The starting design is a helical minibinder of 85 residues that rests its first, second and fifth helices against a helix-turn-helix domain containing protein from Carnobacterium sp. AT7.

Target sequence: MTKKVLILEDARFIWDEEEVKTFVEMWNDNKSSTEIARVLNCKILDVALLVMDQAEKKKIQQRNRGIV

Starting binder sequence: SESIAERFVRAAEFFGGSPEKQAYAAGALIYRHLVSKEIRSVEEAKRLLREVARELGASDEVVEDVVELLESPEGFRELVRRALS

This is the structural model for those sequences.
């Protein structure tokens, strides 16, 4: 019997629509990932997950500063 | 239309920085889709990773590091950490 382990249990995968909108606005306003994490009260890991999700969905555009 | 490899190259580029950092981001993207079953096997994940990371311009050494992390239970978090470093 294979034992299963949950990883990333402290990562945030469910967001209010308003929080996602705030992320997109701050990304477009060239705010740092540290500042985005502070405003959304989340970890930088969570911001990275938002970037991956929203980039794949074409909801944000690449910016010169990248994720930092 | 955009292929899966093209999508991952495009999304990884959002992280900016060096080709190595972007390769770690690509690894995290692929890991996530392996877990969600959009990528149906580890072998396909490794094939996509090698294609994507080399397209991003990462060295073979970094590509093999990412491949090893794809097989690690803690690999997703480490890939993201390296992509953010």
């Amino acid at each position: 019997m294979t034992k299963k382990v949950l990883i990333l249990e402290d990562a945030r995968f469910i967001w209010d629509e308003e929080e996602v909108k705030t992320f997109v606005e701050m990304w477009n306003d060239n705010k740092s990932s540290t500042e985005i994490a502070r405003v959304l009260n989340c970890k930088i890991l969570d911001v990275a997950l938002l970037v991956m999700d929203q980039a794949e969905k074409k909801k944000i555009q690449q910016r010169n500063r990248g994720i930092v | 239309s955009e292929s899966i490899a093209e999508r991952f190259v495009r999304a990884a580029e959002f992280f900016g920085g060096s080709p190595e950092k972007q390769a770690y981001a690509a690894g995290a993207l692929i890991y996530r889709h392996l877990v969600s079953k959009e990528i149906r096997s580890v072998e396909e994940a490794k094939r996509l990773l090698r294609e994507v990371a080399r397209e991003l311009g990462a060295s073979d050494e970094v590509v093999e590091d990412v491949v090893e992390l794809l097989e690690s239970p803690e690999g997703f978090r480490e890939l993201v950490r390296r992509a953010l470093s």

Every structure and outcome here comes from computed predictions of the interface, and none has been checked by experiment.

On the binder's first helix, Phe14 lies against the target's Trp27, Ala55 and Ile60 through Gln62, while Phe15 meets its Ala48, Met52 and Ile67. The target's Glu56 forms a salt bridge with binder Arg7 and also contacts Leu29, Arg32 and His33 of the second helix. From the fifth helix, Phe76, Val80 and Leu84 cover a nonpolar target surface that includes Leu8, Ile44, Leu45 and Leu49, and Arg77 pairs with target Asp10. Each candidate makes one or more swaps in the binder and is compared with the template, meaning the best design so far.

What happens when His33, on the second helix, is swapped to Tyr? The swap is predicted to be very harmful. Histidine lies against target Glu56 and hydrogen bonds to it. The larger ring may fit poorly in these surroundings, but the candidate cannot be placed reliably on the target, so the cause is uncertain.

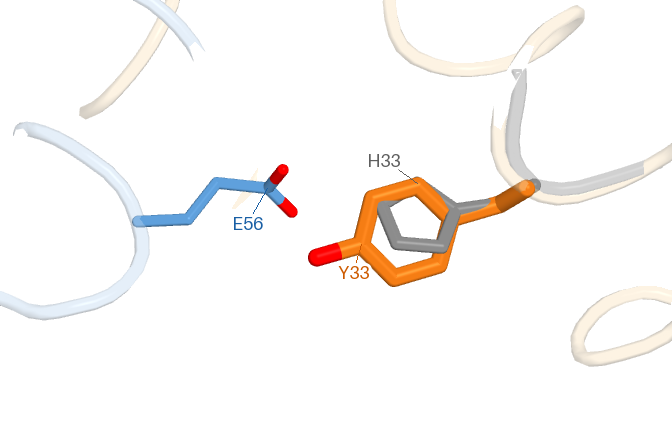
His33 to Tyr near target Glu56, overlaid on the template's pose, with the old side chain gray, the new one orange and the target blue. Throughout, dashed lines are the polar contacts of just the one model drawn; a bond that most other predictions lack is treated as absent in the text.

How does the neighboring swap, Arg32 to Leu, fare? It too is predicted to be strongly harmful, and no trustworthy pose emerges. In the starting design, Arg32 makes salt bridges with target Asp53 and Glu56. Uncharged leucine cannot supply these, and this template may depend on them.

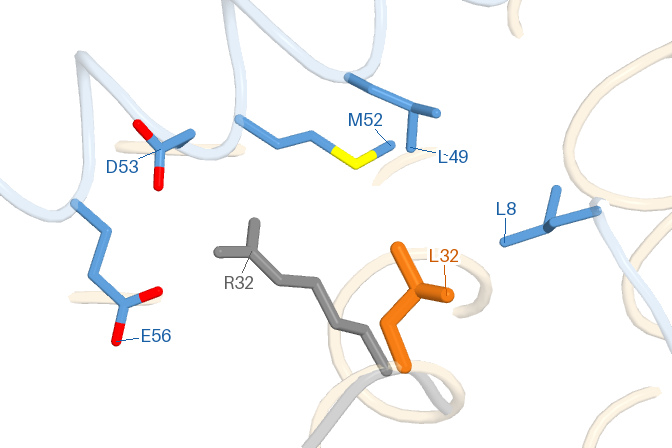
Arg32 to Leu, with target Leu8, Leu49, Met52, Asp53 and Glu56.

What about Phe14 to Tyr on the first helix, together with Leu84 to Val on the fifth? The pair is predicted to be very helpful and becomes the template. Tyrosine gives up the contact with target Trp27 and a backbone hydrogen bond to Ile67, but keeps the remaining packing and hydrogen bonds to the backbone of target Ile60. The shorter valine still reaches target Ile44 and Ile67, though no longer Ala48.

Nearby, binder Arg10 gains a hydrogen bond to the backbone of target Glu56, and binder Glu13 now bonds to target Gln62 through its side chain instead of its backbone. A ring tipped with a hydroxyl plausibly suits a loop with exposed backbone groups, but neither swap can be credited separately.

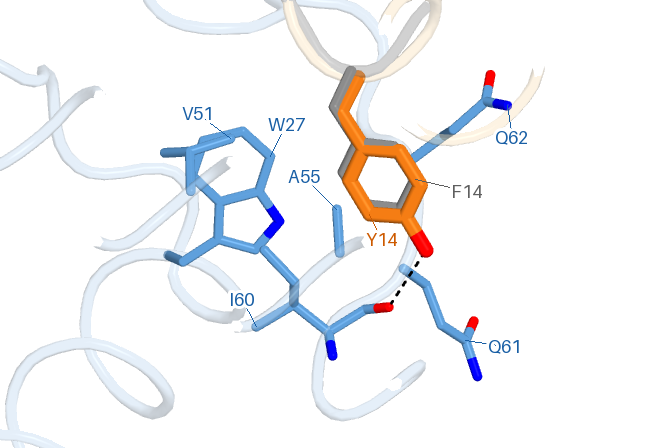
Phe14 to Tyr among target Trp27, Val51, Ala55, Ile60, Gln61 and Gln62.

How does the template respond to Glu2 to Asp in the opening loop, plus Phe8 to Asn in the first helix? The prediction is that they are severely harmful, with no dependable placement on the target. Glu2 only grazes target Lys58, as Phe8 does target Glu56, so the contacts explain little. Asparagine is a poor helix former and might unsettle the binder's own fold.

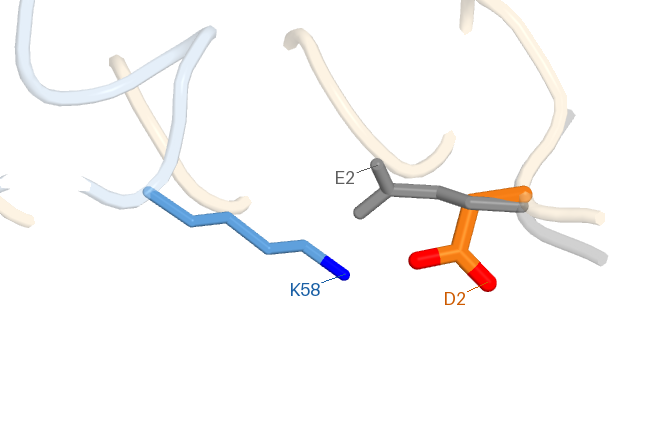
Glu2 to Asp near target Lys58, overlaid on the template's pose.

What does Ala11 to Val do on the first helix? This swap is predicted to be helpful and is carried forward. Alanine scarcely reaches target Ala55 and Glu56, whereas valine sits against both. Its extra methyl groups probably fill spare room, apparently outweighing the loss of the hydrogen bond from binder Arg10 to the backbone of target Glu56.

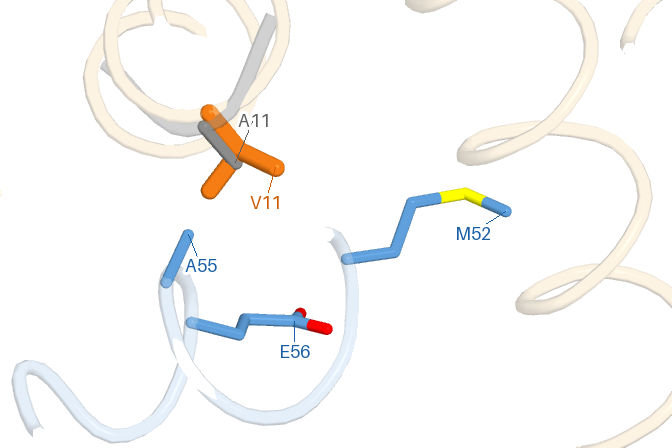
Ala11 to Val beside target Met52, Ala55 and Glu56.

What follows from Leu29 to Arg on the second helix, with Asp65 to Glu on the fourth? Together they are predicted to be very harmful. Arginine keeps leucine's contact with target Met52 and adds a salt bridge to Glu56, while position 65 has no lasting target contact in either form. Binder Arg32 gains contact with target Leu49, but binder His33 loses its hydrogen bond to Glu56, and binder Phe76 leaves target Leu49 and Met52. The new charge pair may displace more than it adds.

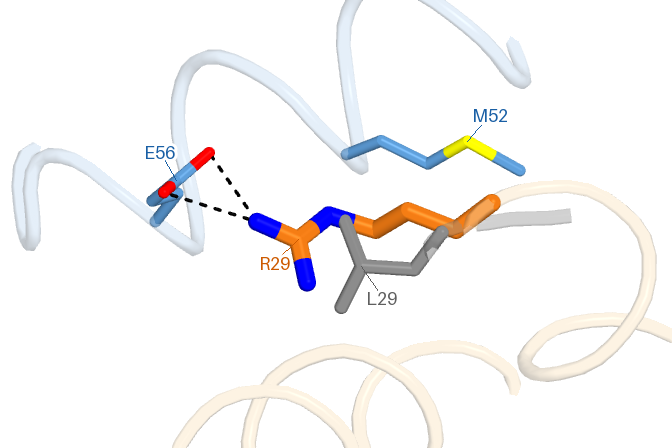
Leu29 to Arg with target Met52 and Glu56.

And if Leu29 to Arg comes with His33 to Tyr? Again the combination is predicted to be strongly harmful. Arg29 leaves target Met52 to lie against Glu56 in a salt bridge, and Tyr33 hydrogen bonds to the same glutamate. Binder Val35 picks up target Ile7, but on the fifth helix Phe76 loses target Leu49 and Met52, and Arg77 loses target Leu8. Extra polar bonding seems a poor trade for that packing.

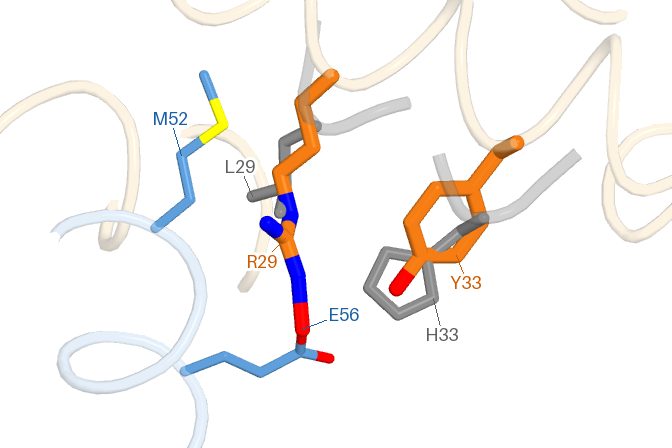
Leu29 to Arg and His33 to Tyr, with target Met52 and Glu56.

What is the effect of Tyr14 to Pro together with Arg77 to Ala? These swaps are predicted to be highly harmful, leaving no credible pose. Proline removes the ring and hydroxyl that engage the target's Ile60 loop, and it tends to disrupt helices. Alanine cannot keep the salt bridge to target Asp10 and offers less to target Leu8. Either swap could be responsible.

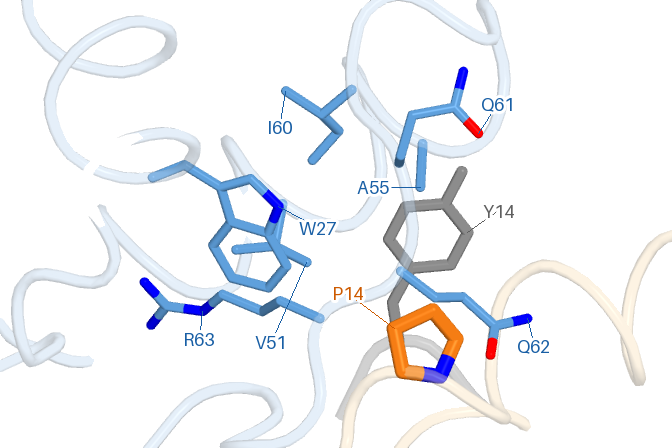
Tyr14 to Pro, overlaid on the template's pose, with target Trp27, Val51, Ala55 and Ile60 through Arg63.

How does Leu29 to Arg do on its own? It is predicted to be very harmful, and this time the binder's position is unresolved. The swap therefore needs no partner to do damage. A compact nonpolar side chain probably suits target Met52 better than a long, charged one.

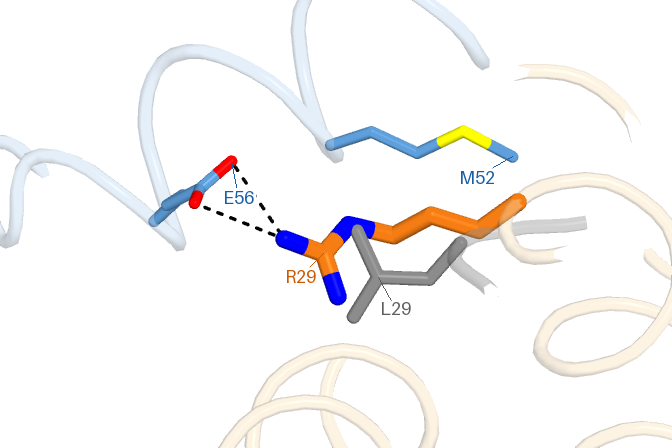
Leu29 to Arg alone, beside target Met52 and Glu56.

What comes of Glu13 to Ser on the first helix and Glu74 to Ile on the fifth? The pair is predicted to be harmless but brings no gain, so the template stays. Serine only brushes target Gln62, where glutamate makes a hydrogen bond, suggesting that this bond is dispensable. Position 74 skims target Ile7 with either side chain.

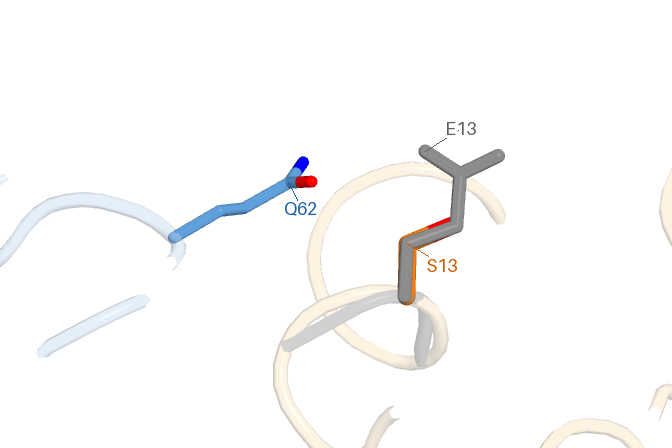
Glu13 to Ser next to target Gln62.

What if the swaps are Glu2 to Leu and Glu74 to Lys? This combination is predicted to be severely harmful. The faint contacts with target Lys58 and Ile7, respectively, disappear. Binder Arg7 also stops resting on target Glu56, and binder Arg10 loses its hydrogen bond to the backbone of target Ala55, though it escapes the like charge of Lys58. The first helix may have shifted, but the contacts do not reveal which swap would move it.

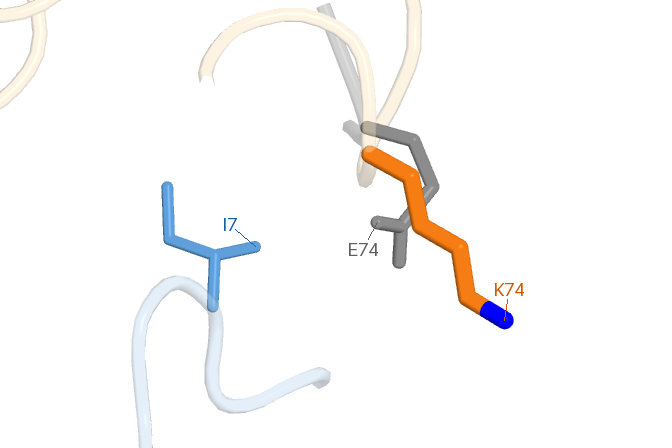
Glu74 to Lys with target Ile7.

How does His33 to Tyr fare now that the template carries Val11, Tyr14 and Val84? Here it is predicted to be harmless, about level with the template, and is not kept. Tyrosine preserves the hydrogen bond to target Glu56 without histidine's packing, and binder Phe76 loses target Met52. The contrast with the starting design suggests that better anchoring elsewhere lets the binder accommodate the larger ring.

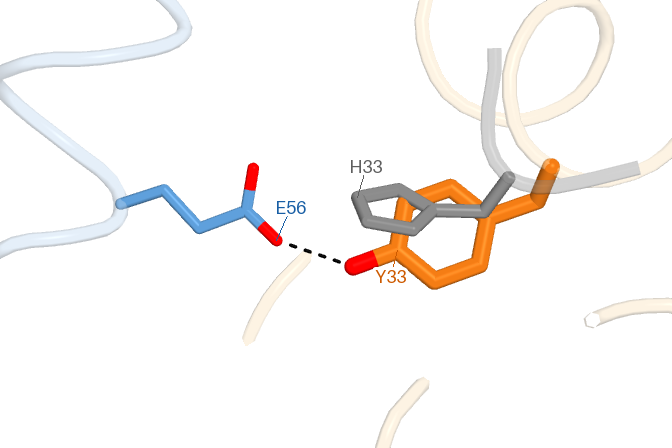
His33 to Tyr beside target Glu56.

What happens with Tyr14 to Gln and, on the fifth helix, Val80 to Ser? The two are predicted to be very harmful, and no reliable complex results. Glutamine can hydrogen bond but lacks the broad ring that lies on target Ala55 and the Ile60 loop. Serine puts a small polar group where valine covers target Leu45. Lost nonpolar packing at either site is a likely cause.

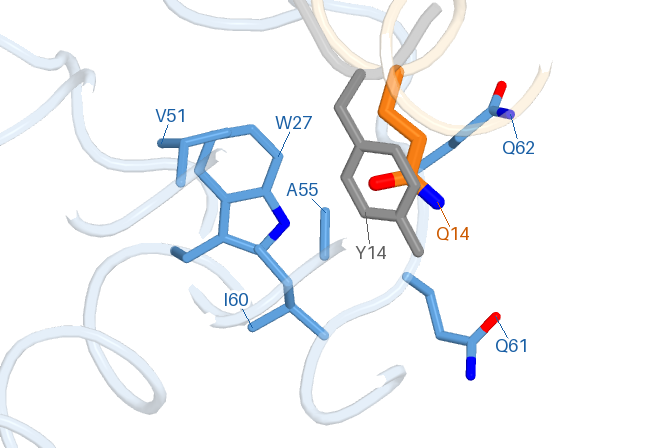
Tyr14 to Gln, overlaid on the template's pose, with target Trp27, Val51, Ala55 and Ile60 through Gln62.

Where does Val67 to Ala, on the binder's fourth helix, leave the design? It is predicted to be harmless, with no real change, and the template is retained. Neither side chain makes steady contact with the target. Elsewhere, binder Pro73 gains target Ile7 while binder Phe76 loses target Met52, changes that may roughly cancel.

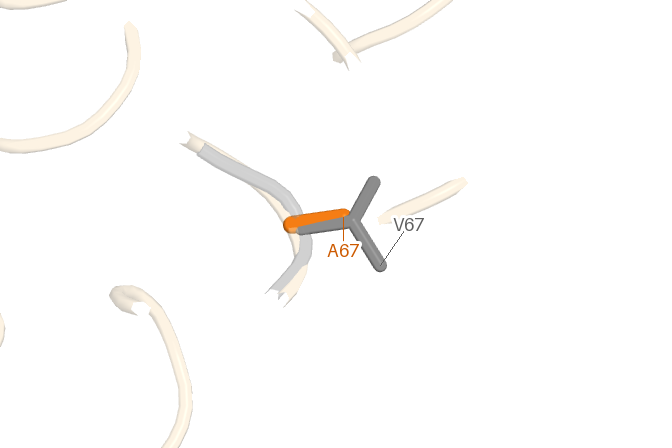
Val67 to Ala in the binder, with no target residue close enough to draw.

What does His33 to Lys bring? This swap is predicted to be harmless as well, and it is not adopted. A salt bridge to target Glu56 replaces histidine's hydrogen bond and packing. On this template, the position seems to accept different partners for the glutamate, with no evident reward for a full positive charge.

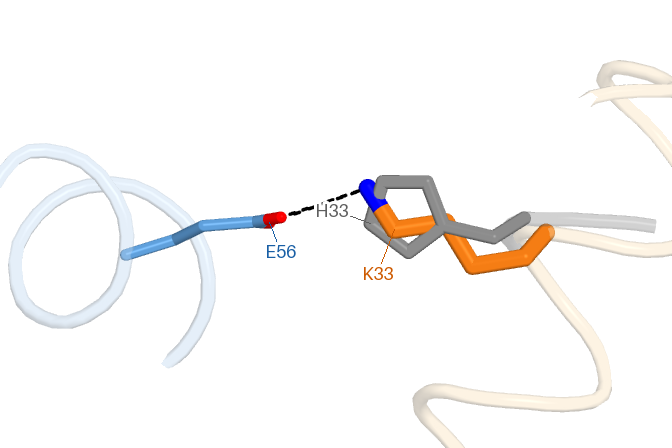
His33 to Lys beside target Glu56.

How do Arg32 to Leu and His33 to Tyr behave together? They are predicted to be helpful, and the candidate becomes the template. Going into this swap, Arg32 no longer has any steady target contact, so there are no salt bridges to forfeit. Leucine lightly touches the target's nonpolar Leu8, Leu49 and Met52, while Tyr33 keeps the hydrogen bond to target Glu56.

Binder Val35 and Pro73 settle onto target Ile7, and binder Arg10 regains the Glu56 backbone, although binder Phe76 leaves target Leu49 and Met52. Since Tyr33 alone is neutral on the same template, the gain probably comes from leucine or from the pairing. Each swap is predicted to be very harmful in the starting design, so their value depends on the surrounding sequence.

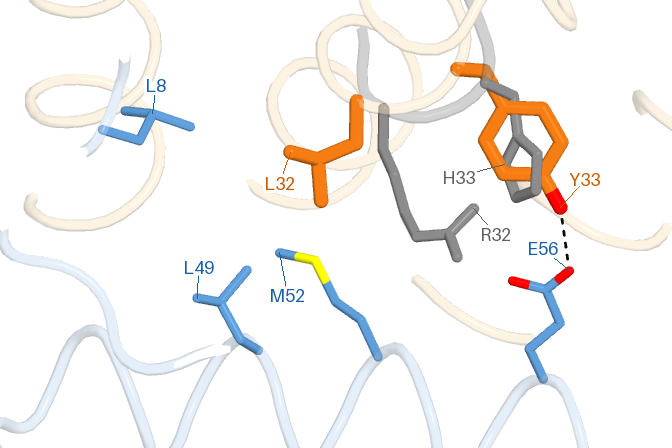
Arg32 to Leu and His33 to Tyr, with target Leu8, Leu49, Met52 and Glu56.

What results from Phe15 to Ile on the first helix, combined with Tyr33 to His? The combination is predicted to be strongly harmful, with no convincing pose. Phe15 spans target Ala48, Val51, Met52 and Ile67, and its backbone hydrogen bonds to that of Ile67. The smaller, branched isoleucine may not fill this space, though the return to histidine could also contribute.

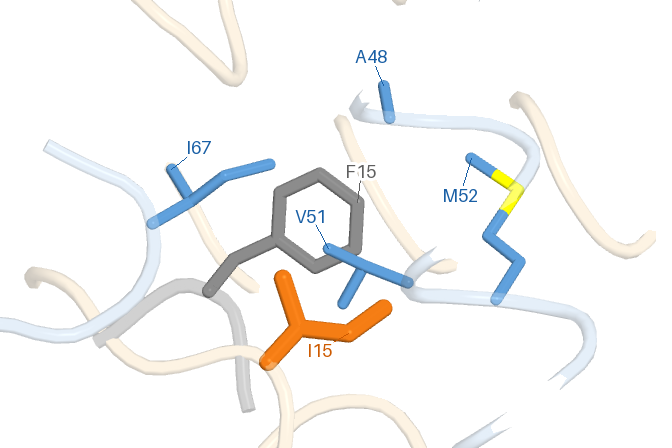
Phe15 to Ile, overlaid on the template's pose, with target Ala48, Val51, Met52 and Ile67.

The best design overall carries Ala11 to Val, Phe14 to Tyr, Arg32 to Leu, His33 to Tyr and Leu84 to Val. Together these are predicted to be very helpful relative to the start, and the interface is modelled with confidence.

Final binder sequence: SESIAERFVRVAEYFGGSPEKQAYAAGALIYLYLVSKEIRSVEEAKRLLREVARELGASDEVVEDVVELLESPEGFRELVRRAVS

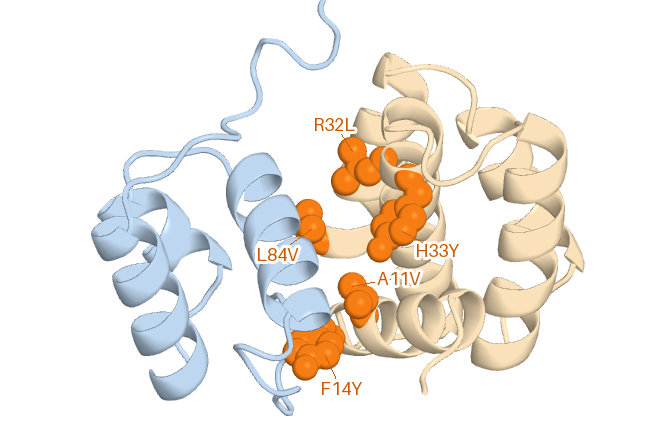
The whole final complex, with the target pale blue, the binder pale orange and the side chains that differ from the start as orange spheres.

Against this target, the predictions favor broad nonpolar packing edged with hydrogen bonds and salt bridges. On the binder's first helix, that means a small branched Val11 over target Met52, Ala55 and Glu56, an aromatic Tyr14 bonded to the target's Ile60 backbone, and an aromatic Phe15 between target Met52 and Ile67. Binder Arg7 pairs with target Glu56, while binder Arg10 bonds to the adjacent backbone.

On the second helix, they favor nonpolar Leu29 against target Met52 and a hydrogen bond donor at position 33 for Glu56. Leu32 with Tyr33 is preferred once Arg32 no longer forms salt bridges. Binder Val35, Pro73, Phe76, Val80 and Val84 supply nonpolar cover for target Ile7, Leu8, Ile44, Leu45 and Ile67, and positively charged Arg77 meets target Asp10.

The predictions argue most directly against arginine at binder position 29. On the evidence of paired swaps, they also disfavor removing the rings at 14 and 15, trimming Arg77 or making Val80 polar, and they caution against assuming that residues with little target contact, such as binder Glu2 and Phe8, are free to change.